Client: My nanobody covers a patch of helices and loops, with a little strand, on an acetyltransferase from Cyanophyceae. Numbering runs sequentially along each chain, without an antibody scheme.

Target: MMTSEIIQLEKSQIDKASQILATAFNQDPFFQHVLPQEGKDKLLYGLWKNILRYCQPHHSTYTTPELKGIAVWIPPADYPINPLRFLLAGFYKLPFQIGLKRMRNFSVFRLLEKYHKQDMSVPHWYLLGLGVSPDYQGQGIGGSLIQPILKQADEQGLPCYLETDTHGAVRFYQRHGFEILRVGEEPVQFWTMKREPRISNNPGT

Starting nanobody: QVQLVETGGGLVQPGGSLRLSCTASGFIFSNALMTWYRQAPGKQRELVAVIISKGGYINYTDSVRGRFTISRDNTKNMVYLQMNSLKPEDTAVYYCNVNGSDSWGQGTQVTVSS

Backbone model:
Amino acid sequence: MMTSEIIQLEKSQIDKASQILATAFNQDPFFQHVLPQEGKDKLLYGLWKNILRYCQPHHSTYTTPELKGIAVWIPPADYPINPLRFLLAGFYKLPFQIGLKRMRNFSVFRLLEKYHKQDMSVPHWYLLGLGVSPDYQGQGIGGSLIQPILKQADEQGLPCYLETDTHGAVRFYQRHGFEILRVGEEPVQFWTMKREPRISNNPGT
Amino acid sequence: QVQLVETGGGLVQPGGSLRLSCTASGFIFSNALMTWYRQAPGKQRELVAVIISKGGYINYTDSVRGRFTISRDNTKNMVYLQMNSLKPEDTAVYYCNVNGSDSWGQGTQVTVSS
């Protein structure tokens, strides 16, 4: 049974959506590794705000009318991420916020980008982030949030790609047709995953 | 704000041709994934054609392949759908869309009738 409609995130909602994502990712292994313990919540808020600013011109960030969760997509034409636009969205502040030593911990994201580039040579949808407010978890909202793009990817004949860092997320994505491409162990365990488009009208022709 | 304006629809006999245009603003057009959809009365909206500038990706639903051609002109922020050999089953309101967004224009009516 459908419980909420899915809408695009508006620019005016970025601040509140950033707080939802910061809360949803508070215990995320990647962010626990790369961010200091002190001030982590404020840093997570800032990071997600920068990500949402970067993605706003793509018009591919989805939410519910009540902001129960956020799905952040990079469309096929906007991959790879533009480094200059990325910095100008606010990421130029990060070395001053956490110090140069901790910037080394972000090297895992260079490894993830290397794998992404190696494994996805064709146009594809990239799910950059999916977070559901703790108050609404377990209600199928995460699945609802990704459906608009999954349906369109199928129609377009395009695969989807993501990285994730918990076993629960892997199982969730598997239920939605994603398969594991790679498993990494350092600095934290992570999985890269791909979903092929589902073409129901021409099976095996 | 994403703004999409479709034009070029009309009434045409079977076997005829029409060229649809979509004027797009409010996003980075040169990088966008652009699609044409159509919706016949009482049916769900369906994909017709998709184009991505980078990489040269173009795809069509099977029922229009070989008859319809999608193209774009980034200098004019336009996307086009050339429809040849039109059939009555092509009758629908045609919409363009950007990046799979939920932003839609008013569409343009195409009617193919004997």

What sits where?

Consultant: The structures here are models, so every effect on binding is a prediction too. The binder's CDR1 lies along target residues Pro57, His59, Pro76 and Ala77, while CDR2 reaches Pro123, Gln156 and Leu158. CDR3 meets the target's Gln8, His58, Tyr62 and Gln152, and the framework touches its Glu155. Each step is compared with the parent sequence, the best design so far.

Client: Does binding get worse or better with G55N?

Consultant: Most likely neither, going by the prediction. The binder's Gly55, in CDR2, has no steady contact, while asparagine rests against the target's Pro123. That added touch seems to be worth little, and the parent sequence stays.

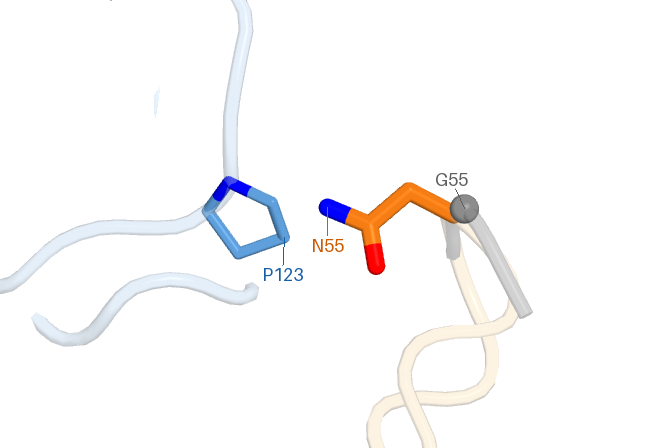
G55N is shown beside Pro123, with the old side chain gray, the new one orange and target residues blue, as in all the close-ups. The close-ups each come from a single predicted structure, whose polar contacts are dashed; only those that persist from model to model count as bonds in the text.

Client: Say whether G100N hurts or helps binding.

Consultant: It is predicted to hurt badly. The backbone of the binder's Gly100, in CDR3, hydrogen-bonds to the target's Tyr62 and Gln152. With asparagine, no reliable complex emerges. Glycine's small size and flexibility may be what let the backbone come so close, so it stays.

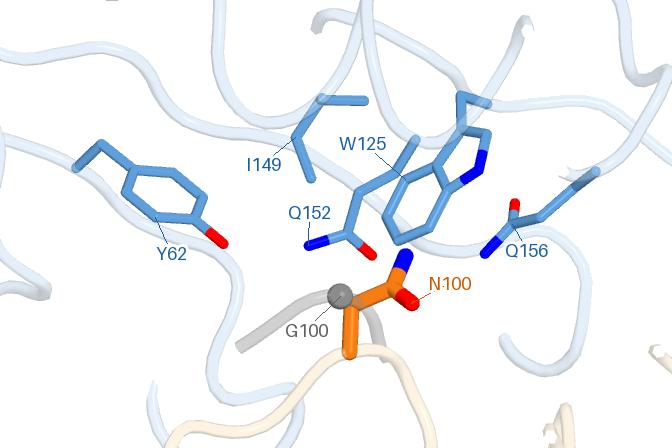
G100N is shown with target residues Tyr62, Trp125, Ile149, Gln152 and Gln156.

Client: Does S101I make the binder stickier?

Consultant: No, far less sticky in the prediction. The binder's Ser101, also in CDR3, only grazes the target's Gln8, His59 and Tyr62, and the isoleucine variant has no dependable placement. A branched, greasy side chain may fit poorly among these polar neighbours. The change is dropped.

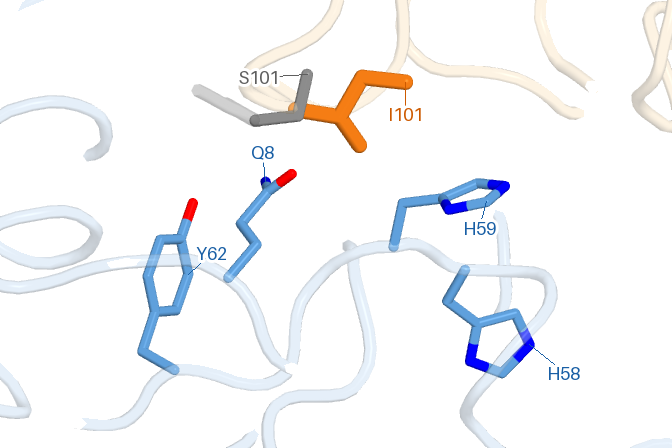
S101I is shown with target residues Gln8, His58, His59 and Tyr62.

Client: Up, down or flat: how does Y57N affect binding?

Consultant: Predicted binding goes sharply down. The binder's Tyr57, in CDR2, lies against the target's Pro123 and Leu158 and hydrogen-bonds to the backbone of Gln156. With asparagine the docking becomes uncertain, probably because it lacks both the reach and the broad ring. Tyrosine remains.

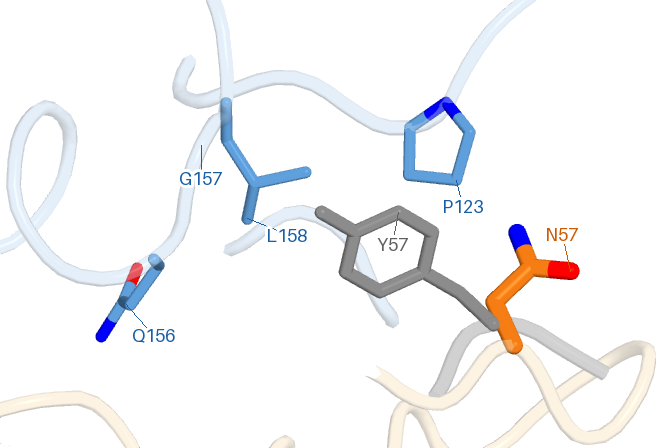
Y57N is laid onto the parent's pose near target residues Pro123, Gln156, Gly157 and Leu158.

Client: Does L33F compromise recognition of the target?

Consultant: Yes, modelled recognition is severely compromised. The binder's Leu33, in CDR1, nestles against the target's Pro76 and Gln156. Phenylalanine is also hydrophobic, yet gives no convincing complex, which suggests that shape matters here. Leucine is kept.

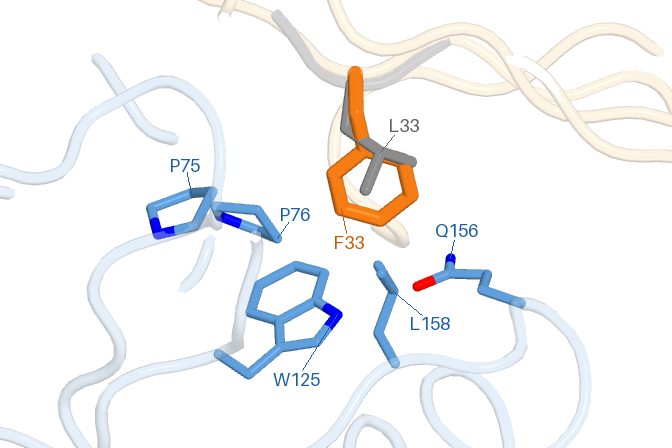
L33F is laid onto the parent's pose near target residues Pro75, Pro76, Trp125, Gln156 and Leu158.

Client: Is binding worse or better with N99Y?

Consultant: Much worse, most likely, as modelled. The binder's Asn99, in CDR3, hydrogen-bonds to the backbone of the target's His58 and sits against Pro75. The tyrosine variant cannot be placed with confidence. Its ring presumably cannot fit where the short amide makes that bond, and the change is set aside.

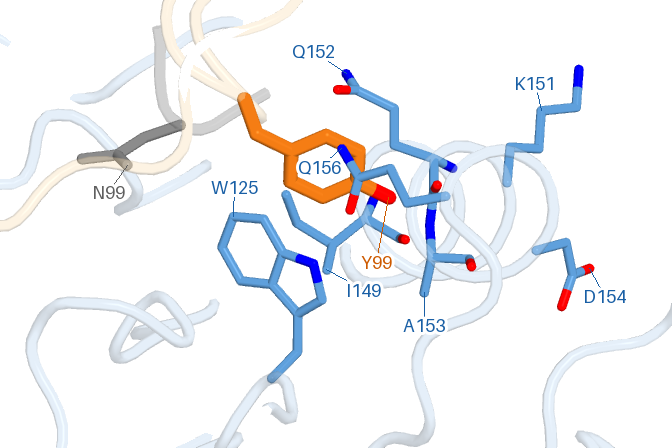
N99Y is laid onto the parent's pose near target residues including Trp125, Ile149, Gln152 and Gln156.

Client: Does S101L hurt or help?

Consultant: It is expected to hurt a great deal. Serine's light contact with the target's Gln8, His59 and Tyr62 gives way to an uncertain complex. Leucine branches farther from the backbone than isoleucine and fares similarly, so the branch point is probably not the issue. Serine stays.

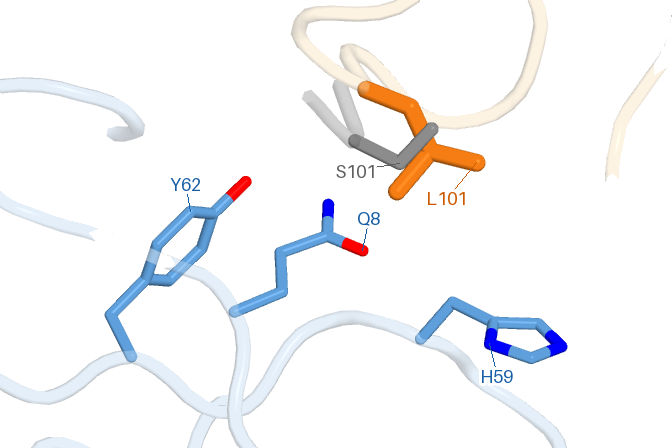
S101L is shown with target residues Gln8, His59 and Tyr62.

Client: Is the binder stickier with Y57F?

Consultant: No, it is predicted to be less sticky. Phenylalanine still covers the target's Pro123 and Leu158, but without the hydroxyl it loses the hydrogen bond to Gln156's backbone. Elsewhere, the binder's Asp102 loses its bond to the backbone of the target's Gln8. The setback is milder than with asparagine, suggesting that ring and hydroxyl both contribute. Tyrosine is retained.

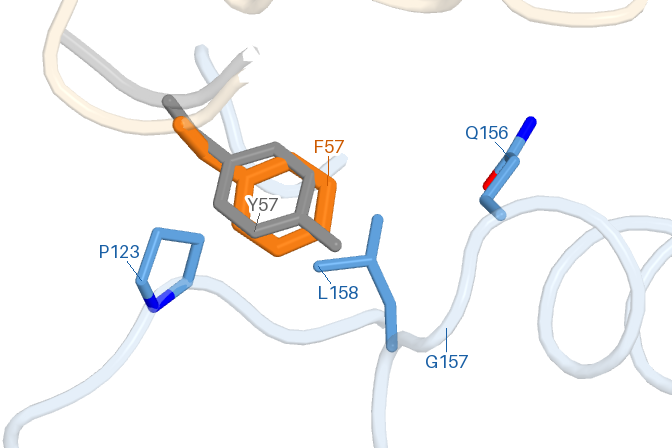
Y57F is shown with target residues Pro123, Gln156, Gly157 and Leu158.

Client: Does N59K send binding up, down or leave it flat?

Consultant: Up, in the prediction. The binder's Asn59, in CDR2, hydrogen-bonds to the backbone of the target's Gln156. Lysine bonds to the backbone of Glu155 instead and lies along Gln156, though the binder's Val50 loses its contact with Gln156. The longer chain plausibly helps by supplying both packing and a hydrogen bond. N59K joins the parent sequence.

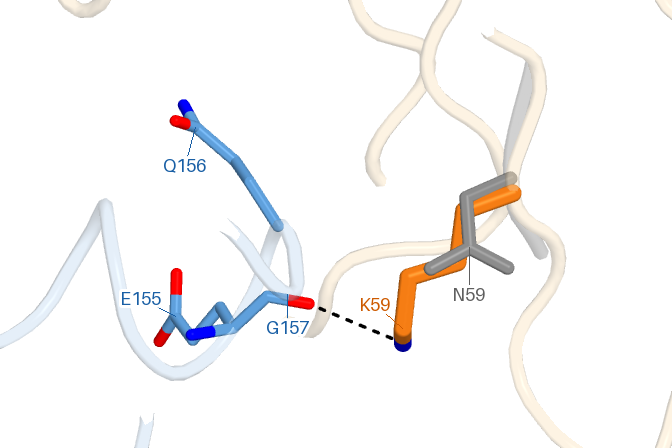
N59K is shown with target residues Glu155, Gln156 and Gly157.

Client: Does L33D compromise recognition?

Consultant: Yes, heavily, by the prediction. Leucine's fit against the target's Pro76 and Gln156 gives way to a complex too uncertain to read. Aspartate is shorter and charged, and shielding a charge from water beside a proline ring is probably costly. The change is not kept.

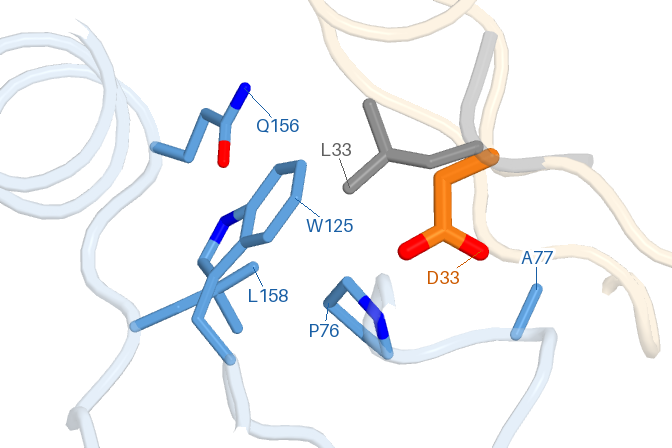
L33D is laid onto the parent's pose near target residues Pro76, Ala77, Trp125, Gln156 and Leu158.

Client: Does binding get worse or better with S101D?

Consultant: Far worse is the prediction. In this parent sequence, serine just brushes the target's Gln8 and His59, and aspartate leaves the binder without a trustworthy position. Since a polar replacement also does poorly, greasiness cannot be the whole story; anything larger than serine may disturb the loop. Serine stays.

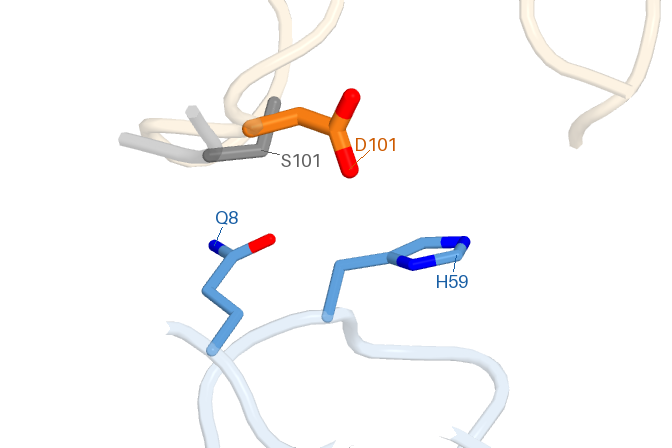
S101D is shown with target residues Gln8 and His59.

Client: Say whether L33P hurts or helps.

Consultant: It hurts greatly in the model. Leucine reaches the target's Pro76 and Gln156, whereas proline yields no credible arrangement. Proline is shorter and constrains the backbone. Taken with phenylalanine and aspartate, this suggests the site wants leucine's particular size and hydrophobic shape, and leucine remains.

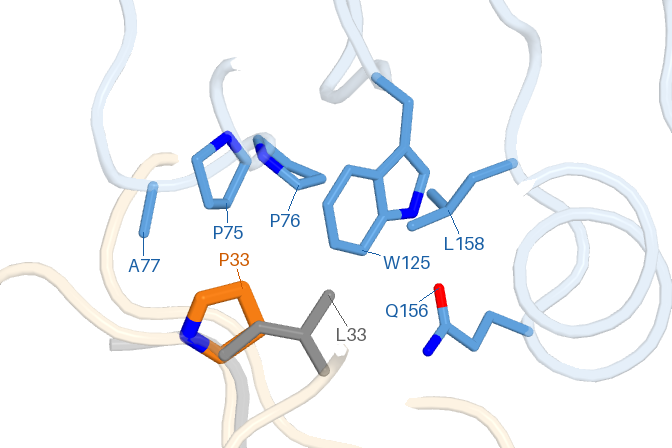
L33P is laid onto the parent's pose near target residues Pro75, Pro76, Ala77, Trp125, Gln156 and Leu158.

Client: Does N31L make the binder stickier?

Consultant: Yes, much stickier, as predicted. The binder's Asn31, in CDR1, touches the target's Ala77 without making a hydrogen bond. Leucine settles against His58 and Asp78 instead. Even polar residues offer ring faces and carbon stretches to lean on, and a nonpolar side chain probably covers those more favorably than an amide. N31L joins N59K in the parent sequence.

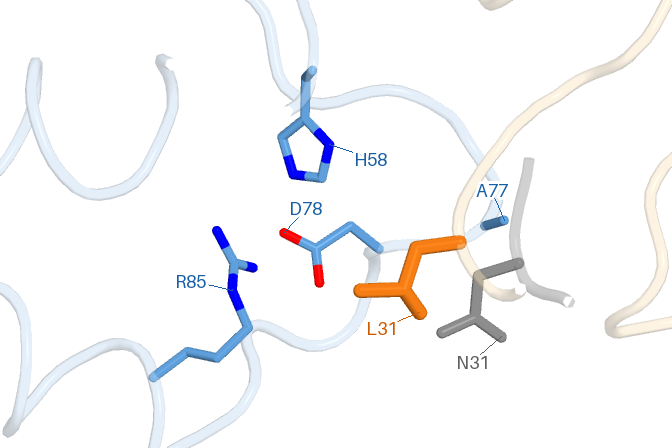
N31L is shown with target residues His58, Ala77, Asp78 and Arg85.

Client: Up, down or flat: what does S101D do with Leu31 now in the binder?

Consultant: Steeply down, by the prediction. Serine skims the target's Gln8, His59, Tyr62 and Gln152, while aspartate presses against Gln8. Meanwhile the binder's Asp102 loses the hydrogen bond from its backbone to Gln8, and its Lys59 loses contact with the target's Gly157. One firmer contact seems to come at the cost of the wider fit, so the change is dropped.

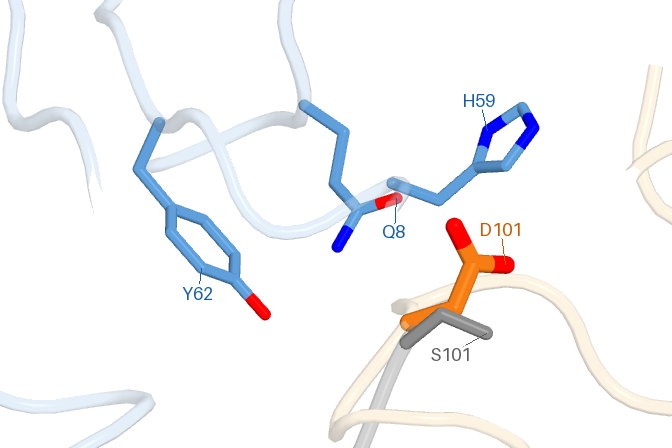
S101D is shown with target residues Gln8, His59 and Tyr62.

Client: Does I52T compromise recognition?

Consultant: Yes, predicted recognition suffers badly. The binder's Ile52, in CDR2, sits against the target's Pro76, Ala77 and Leu158, all nonpolar. With threonine the complex is in doubt. It keeps the branching but is smaller and carries a hydroxyl, likely a poor match for this patch. Isoleucine stays.

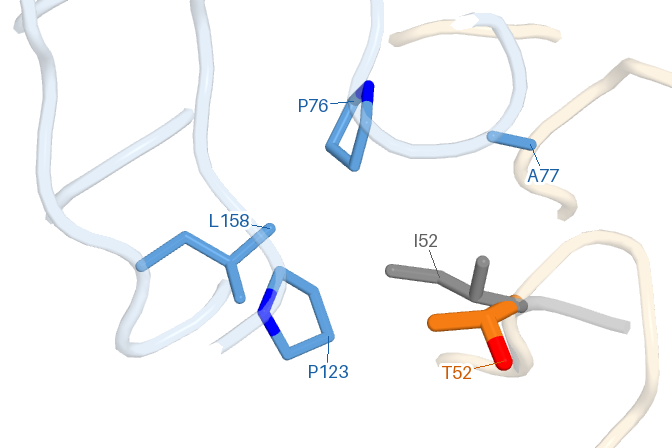
I52T is laid onto the parent's pose near target residues Pro76, Ala77, Pro123 and Leu158.

Client: Is binding worse or better with N99I?

Consultant: Most likely far worse, according to the model. The binder's Asn99 now touches the target's Trp125 as well as Pro75, and still bonds to His58's backbone. Isoleucine gives no reliable docking. It might seem to suit those rings, but its side chain cannot hydrogen-bond, which may be decisive. Asparagine is kept.

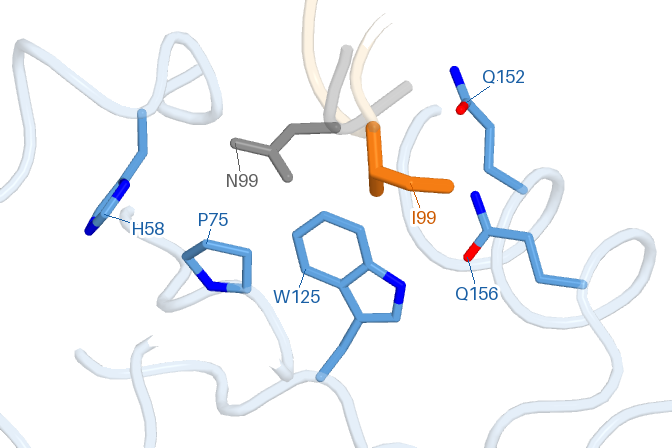
N99I is laid onto the parent's pose near target residues His58, Pro75, Trp125, Gln152 and Gln156.

Client: Does N99R hurt or help?

Consultant: It is predicted to hurt severely. Asparagine's contacts with the target's His58, Pro75 and Trp125 give way to another unsettled complex. Arginine can donate hydrogen bonds, but it is long and charged. Together, the replacements suggest this spot needs a side chain that is both compact and polar. The parent sequence stands.

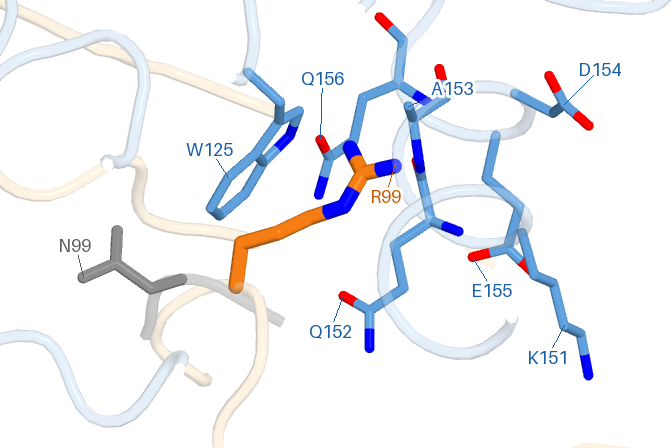
N99R is laid onto the parent's pose near target residues including Trp125, Gln152, Glu155 and Gln156.

Client: Which design is best overall?

Consultant: The one carrying N31L and N59K. It is predicted to bind far better than the start, and its interface is modelled with confidence.

Final nanobody: QVQLVETGGGLVQPGGSLRLSCTASGFIFSLALMTWYRQAPGKQRELVAVIISKGGYIKYTDSVRGRFTISRDNTKNMVYLQMNSLKPEDTAVYYCNVNGSDSWGQGTQVTVSS

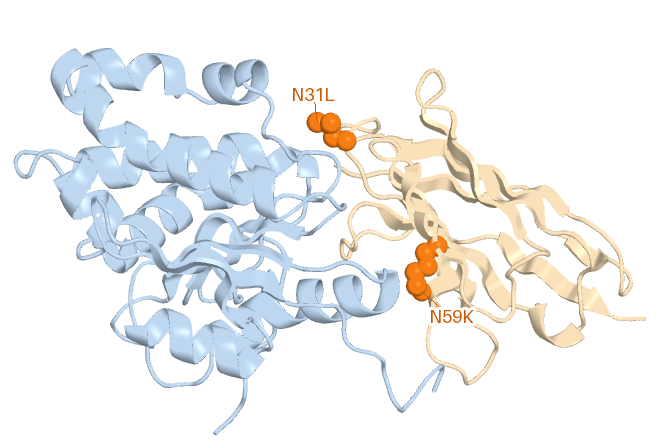
The whole final complex is shown with the target pale blue, the binder pale orange and the side chains that differ from the start as orange spheres.

Client: What does this target want from a binder?

Consultant: The predictions favor close-fitting nonpolar side chains on the target's loop from Pro76 to Asp78. The binder's Leu31 meets His58 and Asp78, its Leu33 meets Pro76 and Gln156, and its Ile52 meets Pro76, Ala77 and Leu158.

They also favor hydrogen bonds to the target's backbone. The binder's Tyr57 bonds to Gln156 and Gly157 while its ring covers Pro123 and Leu158, its long Lys59 reaches Glu155, and its compact Asn99 holds His58. Small residues suit the adjoining binder positions, with glycine at 100 bonding through its own backbone and serine at 101.

The models argue against enlarging binder positions 99 to 101, putting an aromatic ring, a charge or proline at 33, making 52 smaller and polar, or stripping the ring or hydroxyl from 57. A light contact, like that of the binder's Ser101, need not mean there is room for more.